Refining a nanobody against a PTS EIIA domain

The target is a PTS EIIA type-1 domain-containing protein from Oscillospiraceae, possibly one domain of it: MNEKSNQLLSPLSGTVVPLEQVSDPVFSTNILGRGFAIKPESGKLCSPAECIVESISDTKHAYVLKTKQGLEMLIHVGLETVYLKGKPFNCAVKSGDKVKAGDLICEIDLDMIKEAGADTIVPITFPKIPGDSKIEINYGKVKTGDEVMYIEEKKKLPDFKILKKLGIK

The starting nanobody, numbered sequentially like the target, is: EVQLVESGGGLVQPGGSLRLSCVGSGRTLYIIAWGWYRQAPGQEPEFLARIDFLDKTDYADSVKGRFTISRDLAKSTVYLQMDYLKPEDTAVYYCNAGTVLDPPPAWGQGTQVTVSS

Structure prediction before any mutation:
Amino acid sequence: MNEKSNQLLSPLSGTVVPLEQVSDPVFSTNILGRGFAIKPESGKLCSPAECIVESISDTKHAYVLKTKQGLEMLIHVGLETVYLKGKPFNCAVKSGDKVKAGDLICEIDLDMIKEAGADTIVPITFPKIPGDSKIEINYGKVKTGDEVMYIEEKKKLPDFKILKKLGIK
Amino acid sequence: EVQLVESGGGLVQPGGSLRLSCVGSGRTLYIIAWGWYRQAPGQEPEFLARIDFLDKTDYADSVKGRFTISRDLAKSTVYLQMDYLKPEDTAVYYCNAGTVLDPPPAWGQGTQVTVSS
């Protein structure tokens, strides 16, 4: 039986797009890791998995979450939104909190971001995933809680039963 | 959180060279820009050099052509190569780093550079 390393749920309703479509090269060049972005249709940002909230930016526009399996992710709400000084963001969590999949992280005033001339797109990146690990991303329309990303574990211990069947020493 | 430690300062004769290092630890994968500054006693801090995640560099006019910023991402280290040093380059040299989380920049503790015969 193959074990999935990590399965992530969409943190937002909207449209999942490749990072390469994000206009900010901080995200589109993958320097912060591979991942995806969501063009949000609603402002309820929810946790994609059971996580610890590792860090929250001072202006509440960016979040570092870590799953119980150790997968670390950056969720960045909008582009250039630090300059809005936290006004669009009603954060429901604190650093150190444990959250379950689907728990509210932040209520986002998407209209305020648009009125300021900023992009609402939400990059979600994984800076610690090794480059040779396989990632599967479900692009297109999603609702919060839909499966959006799956990562295959690279260094899983061999299944002892399988090794005996194959006669491998 | 990012922590930075500068090293490589010291006493050098006019016309000499030094290479400063700034080693980062902590959440270094989130750093998107690095910079070098200096401050002499009784003076305001002076910007010297900046390098971003695309290796785009920017230099203050006072050091252009003499100082070179570079980085080694695998070592989480940024460097300042200083050539043709002058007595007026005497100062405490600081590195800083900015992250995508956009807190106030992390700063190192500084390293003294003294250019004197």

All structures and binding changes here are computed predictions, not laboratory observations.

Can I order R27→D + L29→F + D102→G without worrying about losing binding? Yes, binding is predicted to improve. In the binder's CDR1, R27 hydrogen-bonds to the target's S55, whereas D27 only brushes the target's K128, whose positive charge may suit an acid. F29 keeps the leucine's contact with target K128 but loses P127. In CDR3, G102 gives up the aspartate's contact with target V82, perhaps sparing a charge a greasy neighbor. The credit cannot be divided, and all three changes enter the running best.

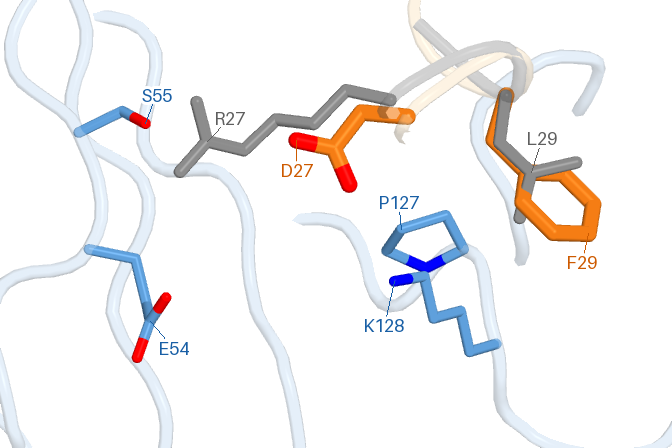
L29→F and R27→D near the target's E54, S55, P127 and K128, with old side chains gray, new ones orange and target residues blue. Dashes in these pictures mark polar contacts in a single prediction; a bond that most other predictions lack is treated as absent in the text.

Hypothetically, would D27→R + F29→L + P103→L make this binder worse or better? Worse, by the prediction. R27 forms a salt bridge with target E54 and L29 regains target P127, while L103 trades the proline's contact with target V82 for a graze of D58. Two of these changes undo the previous round, and their attractive-looking contacts do not make a better design, so all three are dropped.

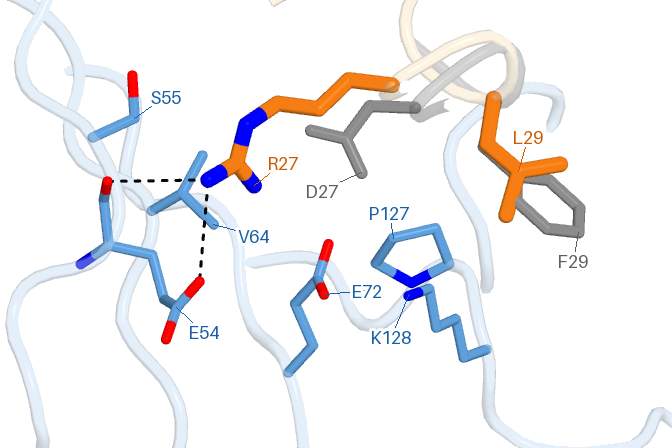
F29→L and D27→R beside the target's E54, S55, V64, E72, P127 and K128.

Can you tell me whether F29→M + V100→L improves or worsens binding? It is predicted to worsen it sharply, and the model cannot place the binder reliably. In the running best, F29 rests against target K128, and V100 of CDR3 sits among the target's hydrophobic F27, L32 and L74. A longer leucine may crowd that patch, though the methionine could also be responsible.

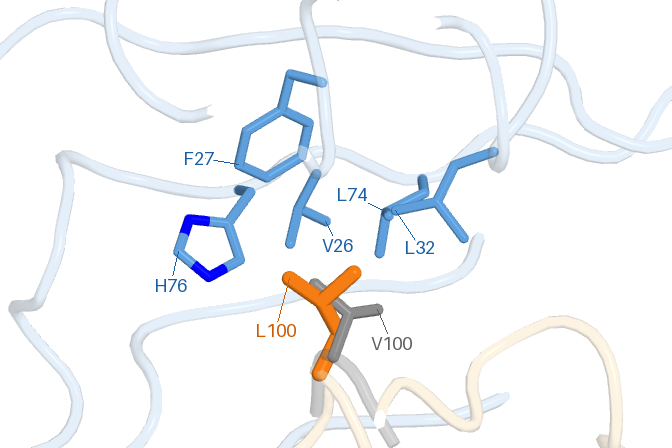
V100→L amid the target's V26, F27, L32, L74 and H76.

Is F29→W + Y30→W + P103→K an upgrade or a downgrade? A large predicted downgrade. W29 reaches target P127 as well as K128. W30 keeps the tyrosine's contacts with target V64, L74 and P127 but, lacking its hydroxyl, loses the hydrogen bond to E72. K103 leaves target V82 and merely skims S55, I56 and D58. The binder's I32 and V100 also lose the target's V26 and F27, respectively, suggesting that the added bulk shifts the fit.

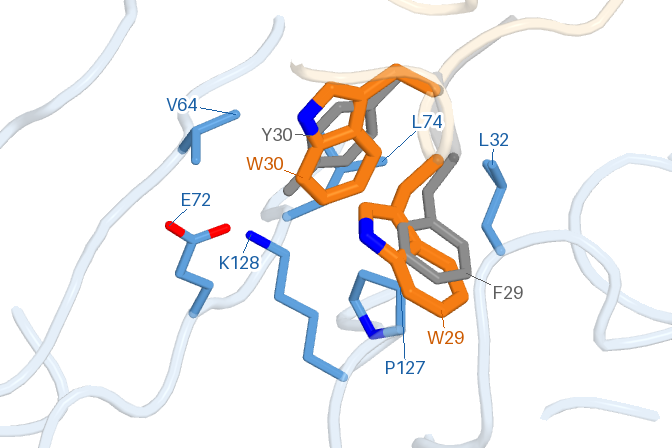
Y30→W and F29→W with the target's L32, V64, E72, L74, P127 and K128.

Would I32→F + P103→L + P104→Y outcompete the running best? No, it is expected to lose badly, and no dependable bound structure emerges. The binder's I32 has been touching target V26, P103 lies against target V82, and P104 just reaches target D58. Enlarging a CDR1 side chain while removing two stiff prolines from CDR3 could disturb either loop, and this round cannot say which.

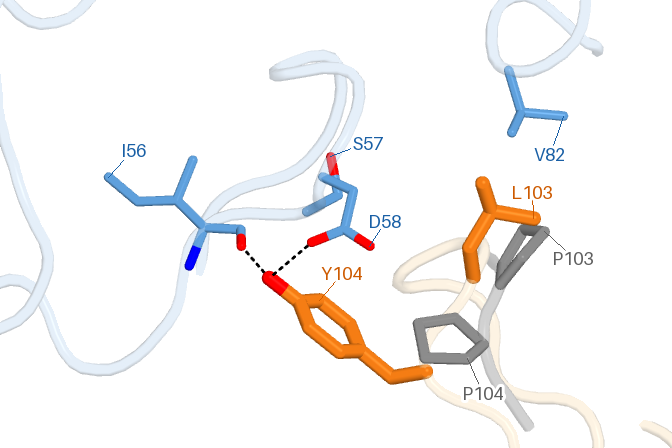
P103→L and P104→Y near the target's I56, S57, D58 and V82.

Compared with the running best, does D27→Y + F29→W + Y30→W have improved binding? No, predicted binding declines. Y27 gains a hydrogen bond to target E54, and W29 again meets target P127 and K128. W30, however, keeps only target V64, losing L74, P127 and the bond to E72. Both designs with this tryptophan pair lose that bond and fall behind, which hints that tyrosine fits position 30 better.

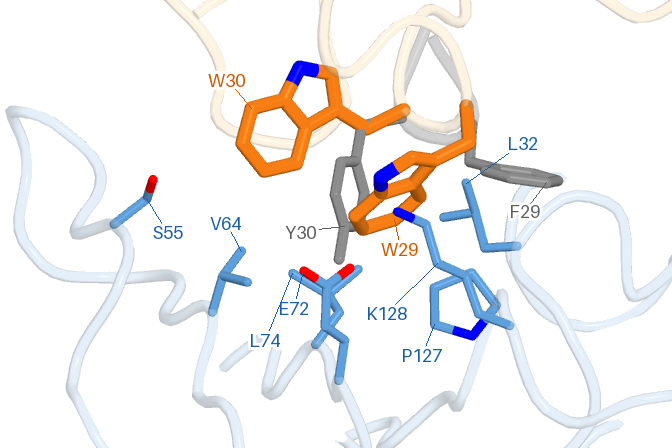
Y30→W and F29→W among the target's L32, S55, V64, E72, L74, P127 and K128.

Can I order D27→R + P103→R without risking binding? No, binding is predicted to drop steeply, with the binder's placement left uncertain. One arginine replaces the acid near target K128, where like charges might repel. The other puts a long, charged chain where proline meets the target's nonpolar V82. Either could hurt, but there are no trustworthy new contacts to check.

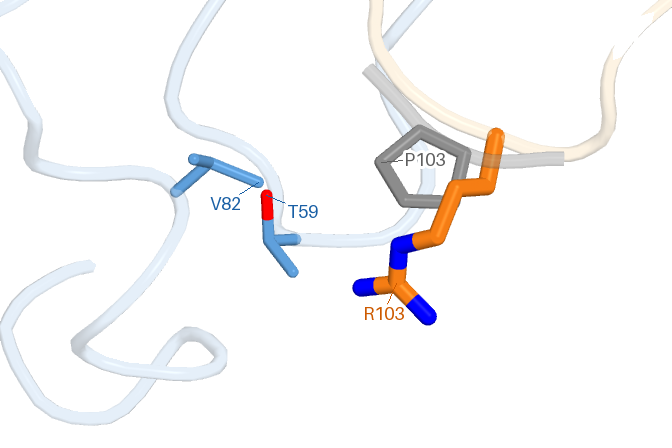
P103→R beside the target's T59 and V82.

Would F29→Q + Y30→Q + P103→N make the binder worse or better? Much worse, the model predicts, and it settles on no convincing complex. Polar amides replace three rings that lie against the target: F29 at K128, Y30 at V64, L74 and P127, and P103 at V82. Losing so much nonpolar surface plausibly costs the binder its grip, and the tyrosine's bond to target E72 goes too.

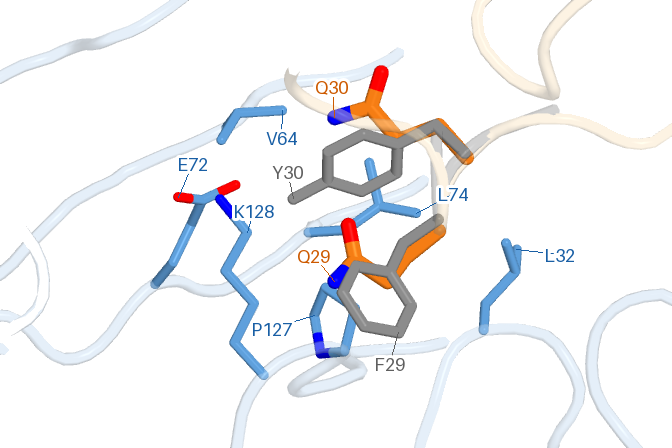
Y30→Q and F29→Q near the target's L32, V64, E72, L74, P127 and K128.

Does F29→A + G98→E improve or worsen binding? It improves it in the prediction. A29 gives up the ring's contact with target K128 and only lightly touches I31, L32 and P127. Position 98 in CDR3 has no lasting target contact as either glycine or glutamate, and the binder's Y30 loses target L74. The contacts do not explain the gain. A smaller residue may let CDR1 settle, or glutamate may restrain CDR3. Both changes join the running best.

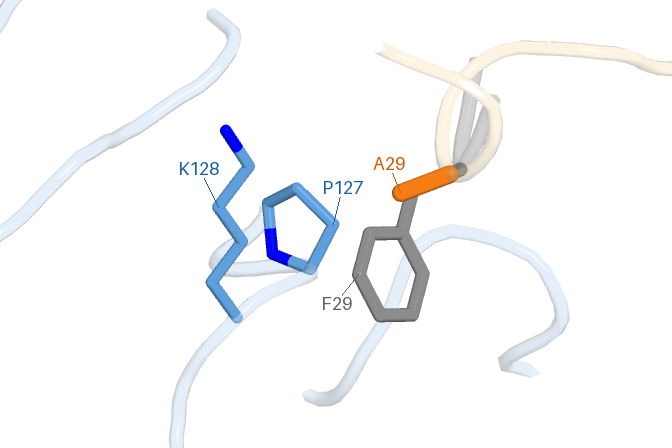
F29→A next to the target's P127 and K128.

For binding, is L101→A + P103→L + P104→Y an upgrade or a downgrade? A predicted upgrade, and all three are carried forward. L101 has been covering the target's S57, A62 and V64, whereas the small A101 meets H61. L103 takes over the vacated surface and extends across target S55 and I56, where the proline only grazed D58 and V82. Y104 moves from a faint touch of target D58 to lie against S55 and V64, while the binder's V100 loses target F27.

The same changes at 103 and 104 fared badly with L101 still present, so alanine may make room for the new leucine. That remains an inference, because the earlier design also differed at positions 29, 32 and 98.

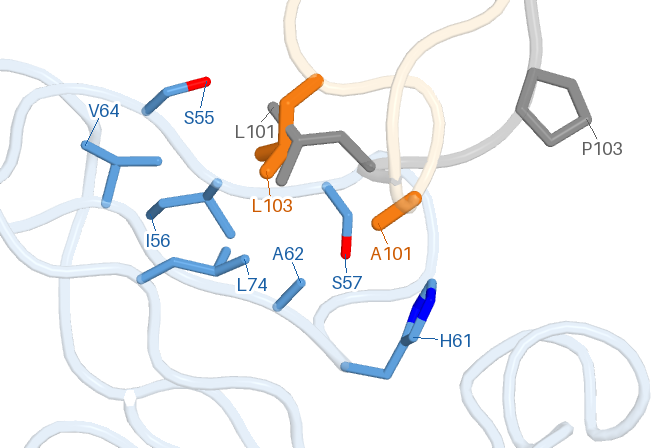
L101→A and P103→L with the target's S55, I56, S57, H61, A62, V64 and L74.

Would Y30→L + I32→M + L103→F outcompete the running best? No, it is predicted to lose by a wide margin, with no reliable docking. Leucine cannot reproduce Y30's hydrogen bond to target E72, and phenylalanine may be too broad for L103's seat between target S55 and V64. The binder's I32 only skims target V26 and L32 at this stage, so the methionine's part is hard to judge.

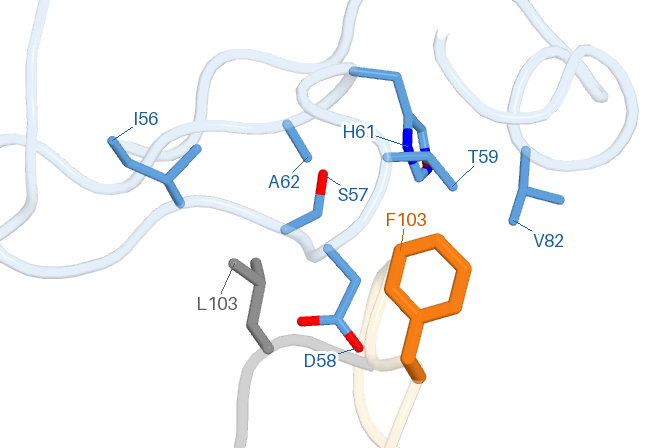
L103→F, laid onto the earlier design's pose, near the target's I56, S57, D58, T59, H61, A62 and V82.

Against the running best, does A29→L + L103→P bind better? No, computed binding falls greatly, and the arrangement of the complex becomes doubtful. Both changes restore starting residues. Leucine adds bulk where A29 lightly meets target I31, L32 and P127. With position 101 now alanine, proline at 103 probably leaves neither position with a side chain able to cover target S57, A62 and V64.

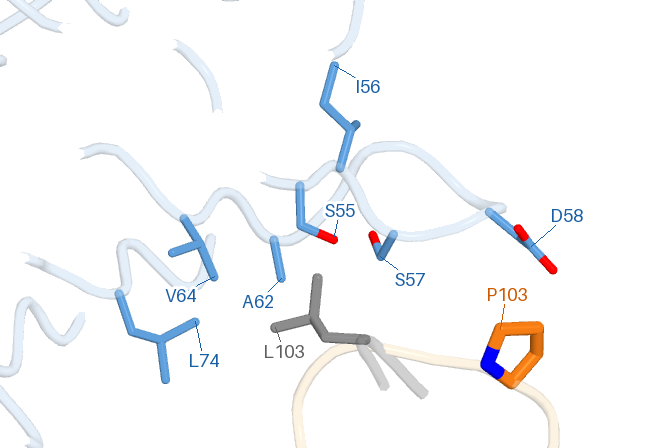
L103→P, laid onto the earlier design's pose, with the target's S55, I56, S57, D58, A62, V64 and L74.

Can I order A29→F + F53→M and count on keeping binding? No, binding is expected to drop. F29 lies against target P127 and K128. In CDR2, F53 has been spanning the target's P25, V26 and I31, and methionine holds only I31. The binder's L54 picks up target I31 too, but its L103 loses target V64. A flat ring seems to cover this hydrophobic patch better than a flexible chain, although the return of F29 may share the blame.

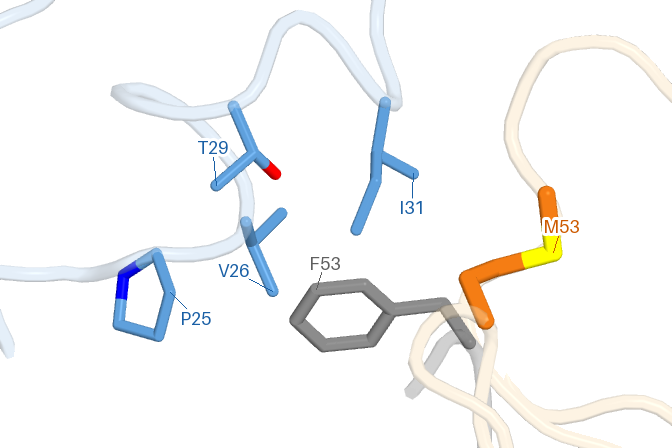
F53→M beside the target's P25, V26, T29 and I31.

Hypothetically, would D27→L + F53→Y + Y104→L make the binder worse or better? Far worse, as modelled. In the running best, D27 forms a salt bridge with target K128, despite lying near the like-charged E72. Leucine forfeits that bridge and just grazes E72. Y53 keeps target V26 and I31 but loses P25, and L104 keeps target S55 but loses V64. The binder's A29 sits more firmly against target P127, which apparently cannot offset losses in all three loops.

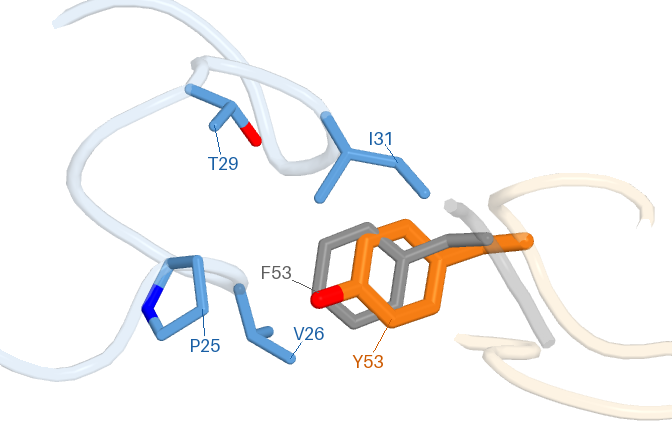
F53→Y near the target's P25, V26, T29 and I31.

Can you tell me whether A29→Q + L103→F + Y104→S improves or worsens binding? The prediction is a severe worsening, without a credible bound structure. Glutamine brings a longer, polar chain to A29's spot by target I31, L32 and P127. Phenylalanine again replaces the well-seated L103, and serine is probably too small to span target S55 and V64 as Y104 does. None can be blamed alone.

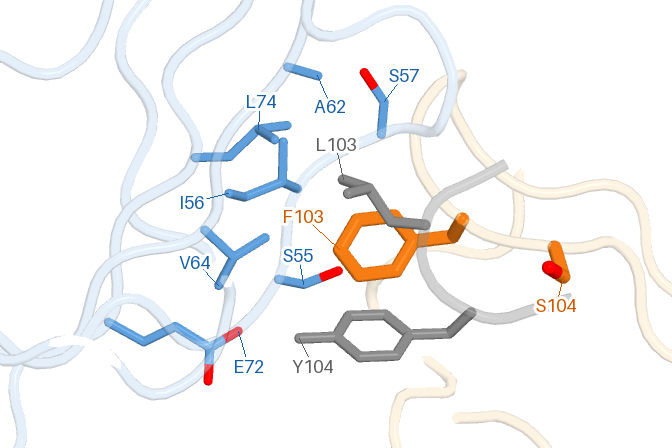
L103→F and Y104→S with the target's S55, I56, S57, A62, V64, E72 and L74.

The best design overall carries R27→D + L29→A + G98→E + L101→A + D102→G + P103→L + P104→Y. It is predicted to bind far better than the start, through a confidently modelled interface: EVQLVESGGGLVQPGGSLRLSCVGSGDTAYIIAWGWYRQAPGQEPEFLARIDFLDKTDYADSVKGRFTISRDLAKSTVYLQMDYLKPEDTAVYYCNAETVAGLYPAWGQGTQVTVSS

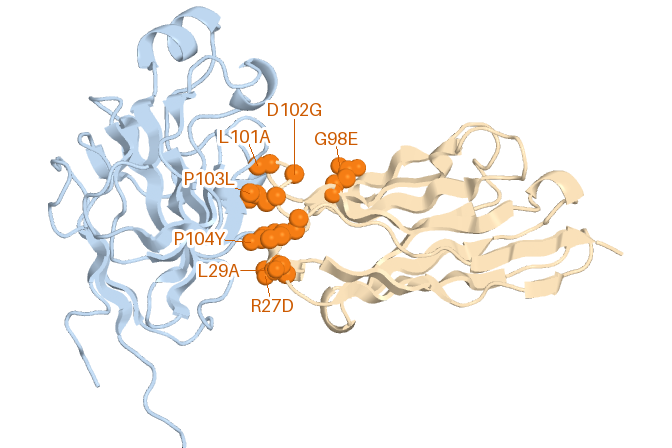
The whole final complex, with the target pale blue, the binder pale orange and side chains that differ from the start as orange spheres.

The predictions favor well-fitted hydrophobic side chains supported by two polar links. In the binder's CDR1, those links are an aspartate at 27 paired with target K128 and a tyrosine at 30 that bonds to target E72 while resting on V64 and P127. In CDR2, phenylalanine at 53 covers the target's P25, V26 and I31. In CDR3, the favored set is valine at 100 against target L32 and L74, alanine at 101 by H61, leucine at 103 across S55, I56, S57, A62 and V64, and tyrosine at 104 over S55 and V64.

The predictions also lean toward keeping binder position 29 small, and away from replacing Y30 or F53, putting a charged or aromatic residue at 103, or trading D27 for a residue that bonds to target E54. Since every round combines changes, these preferences are best trusted as a set.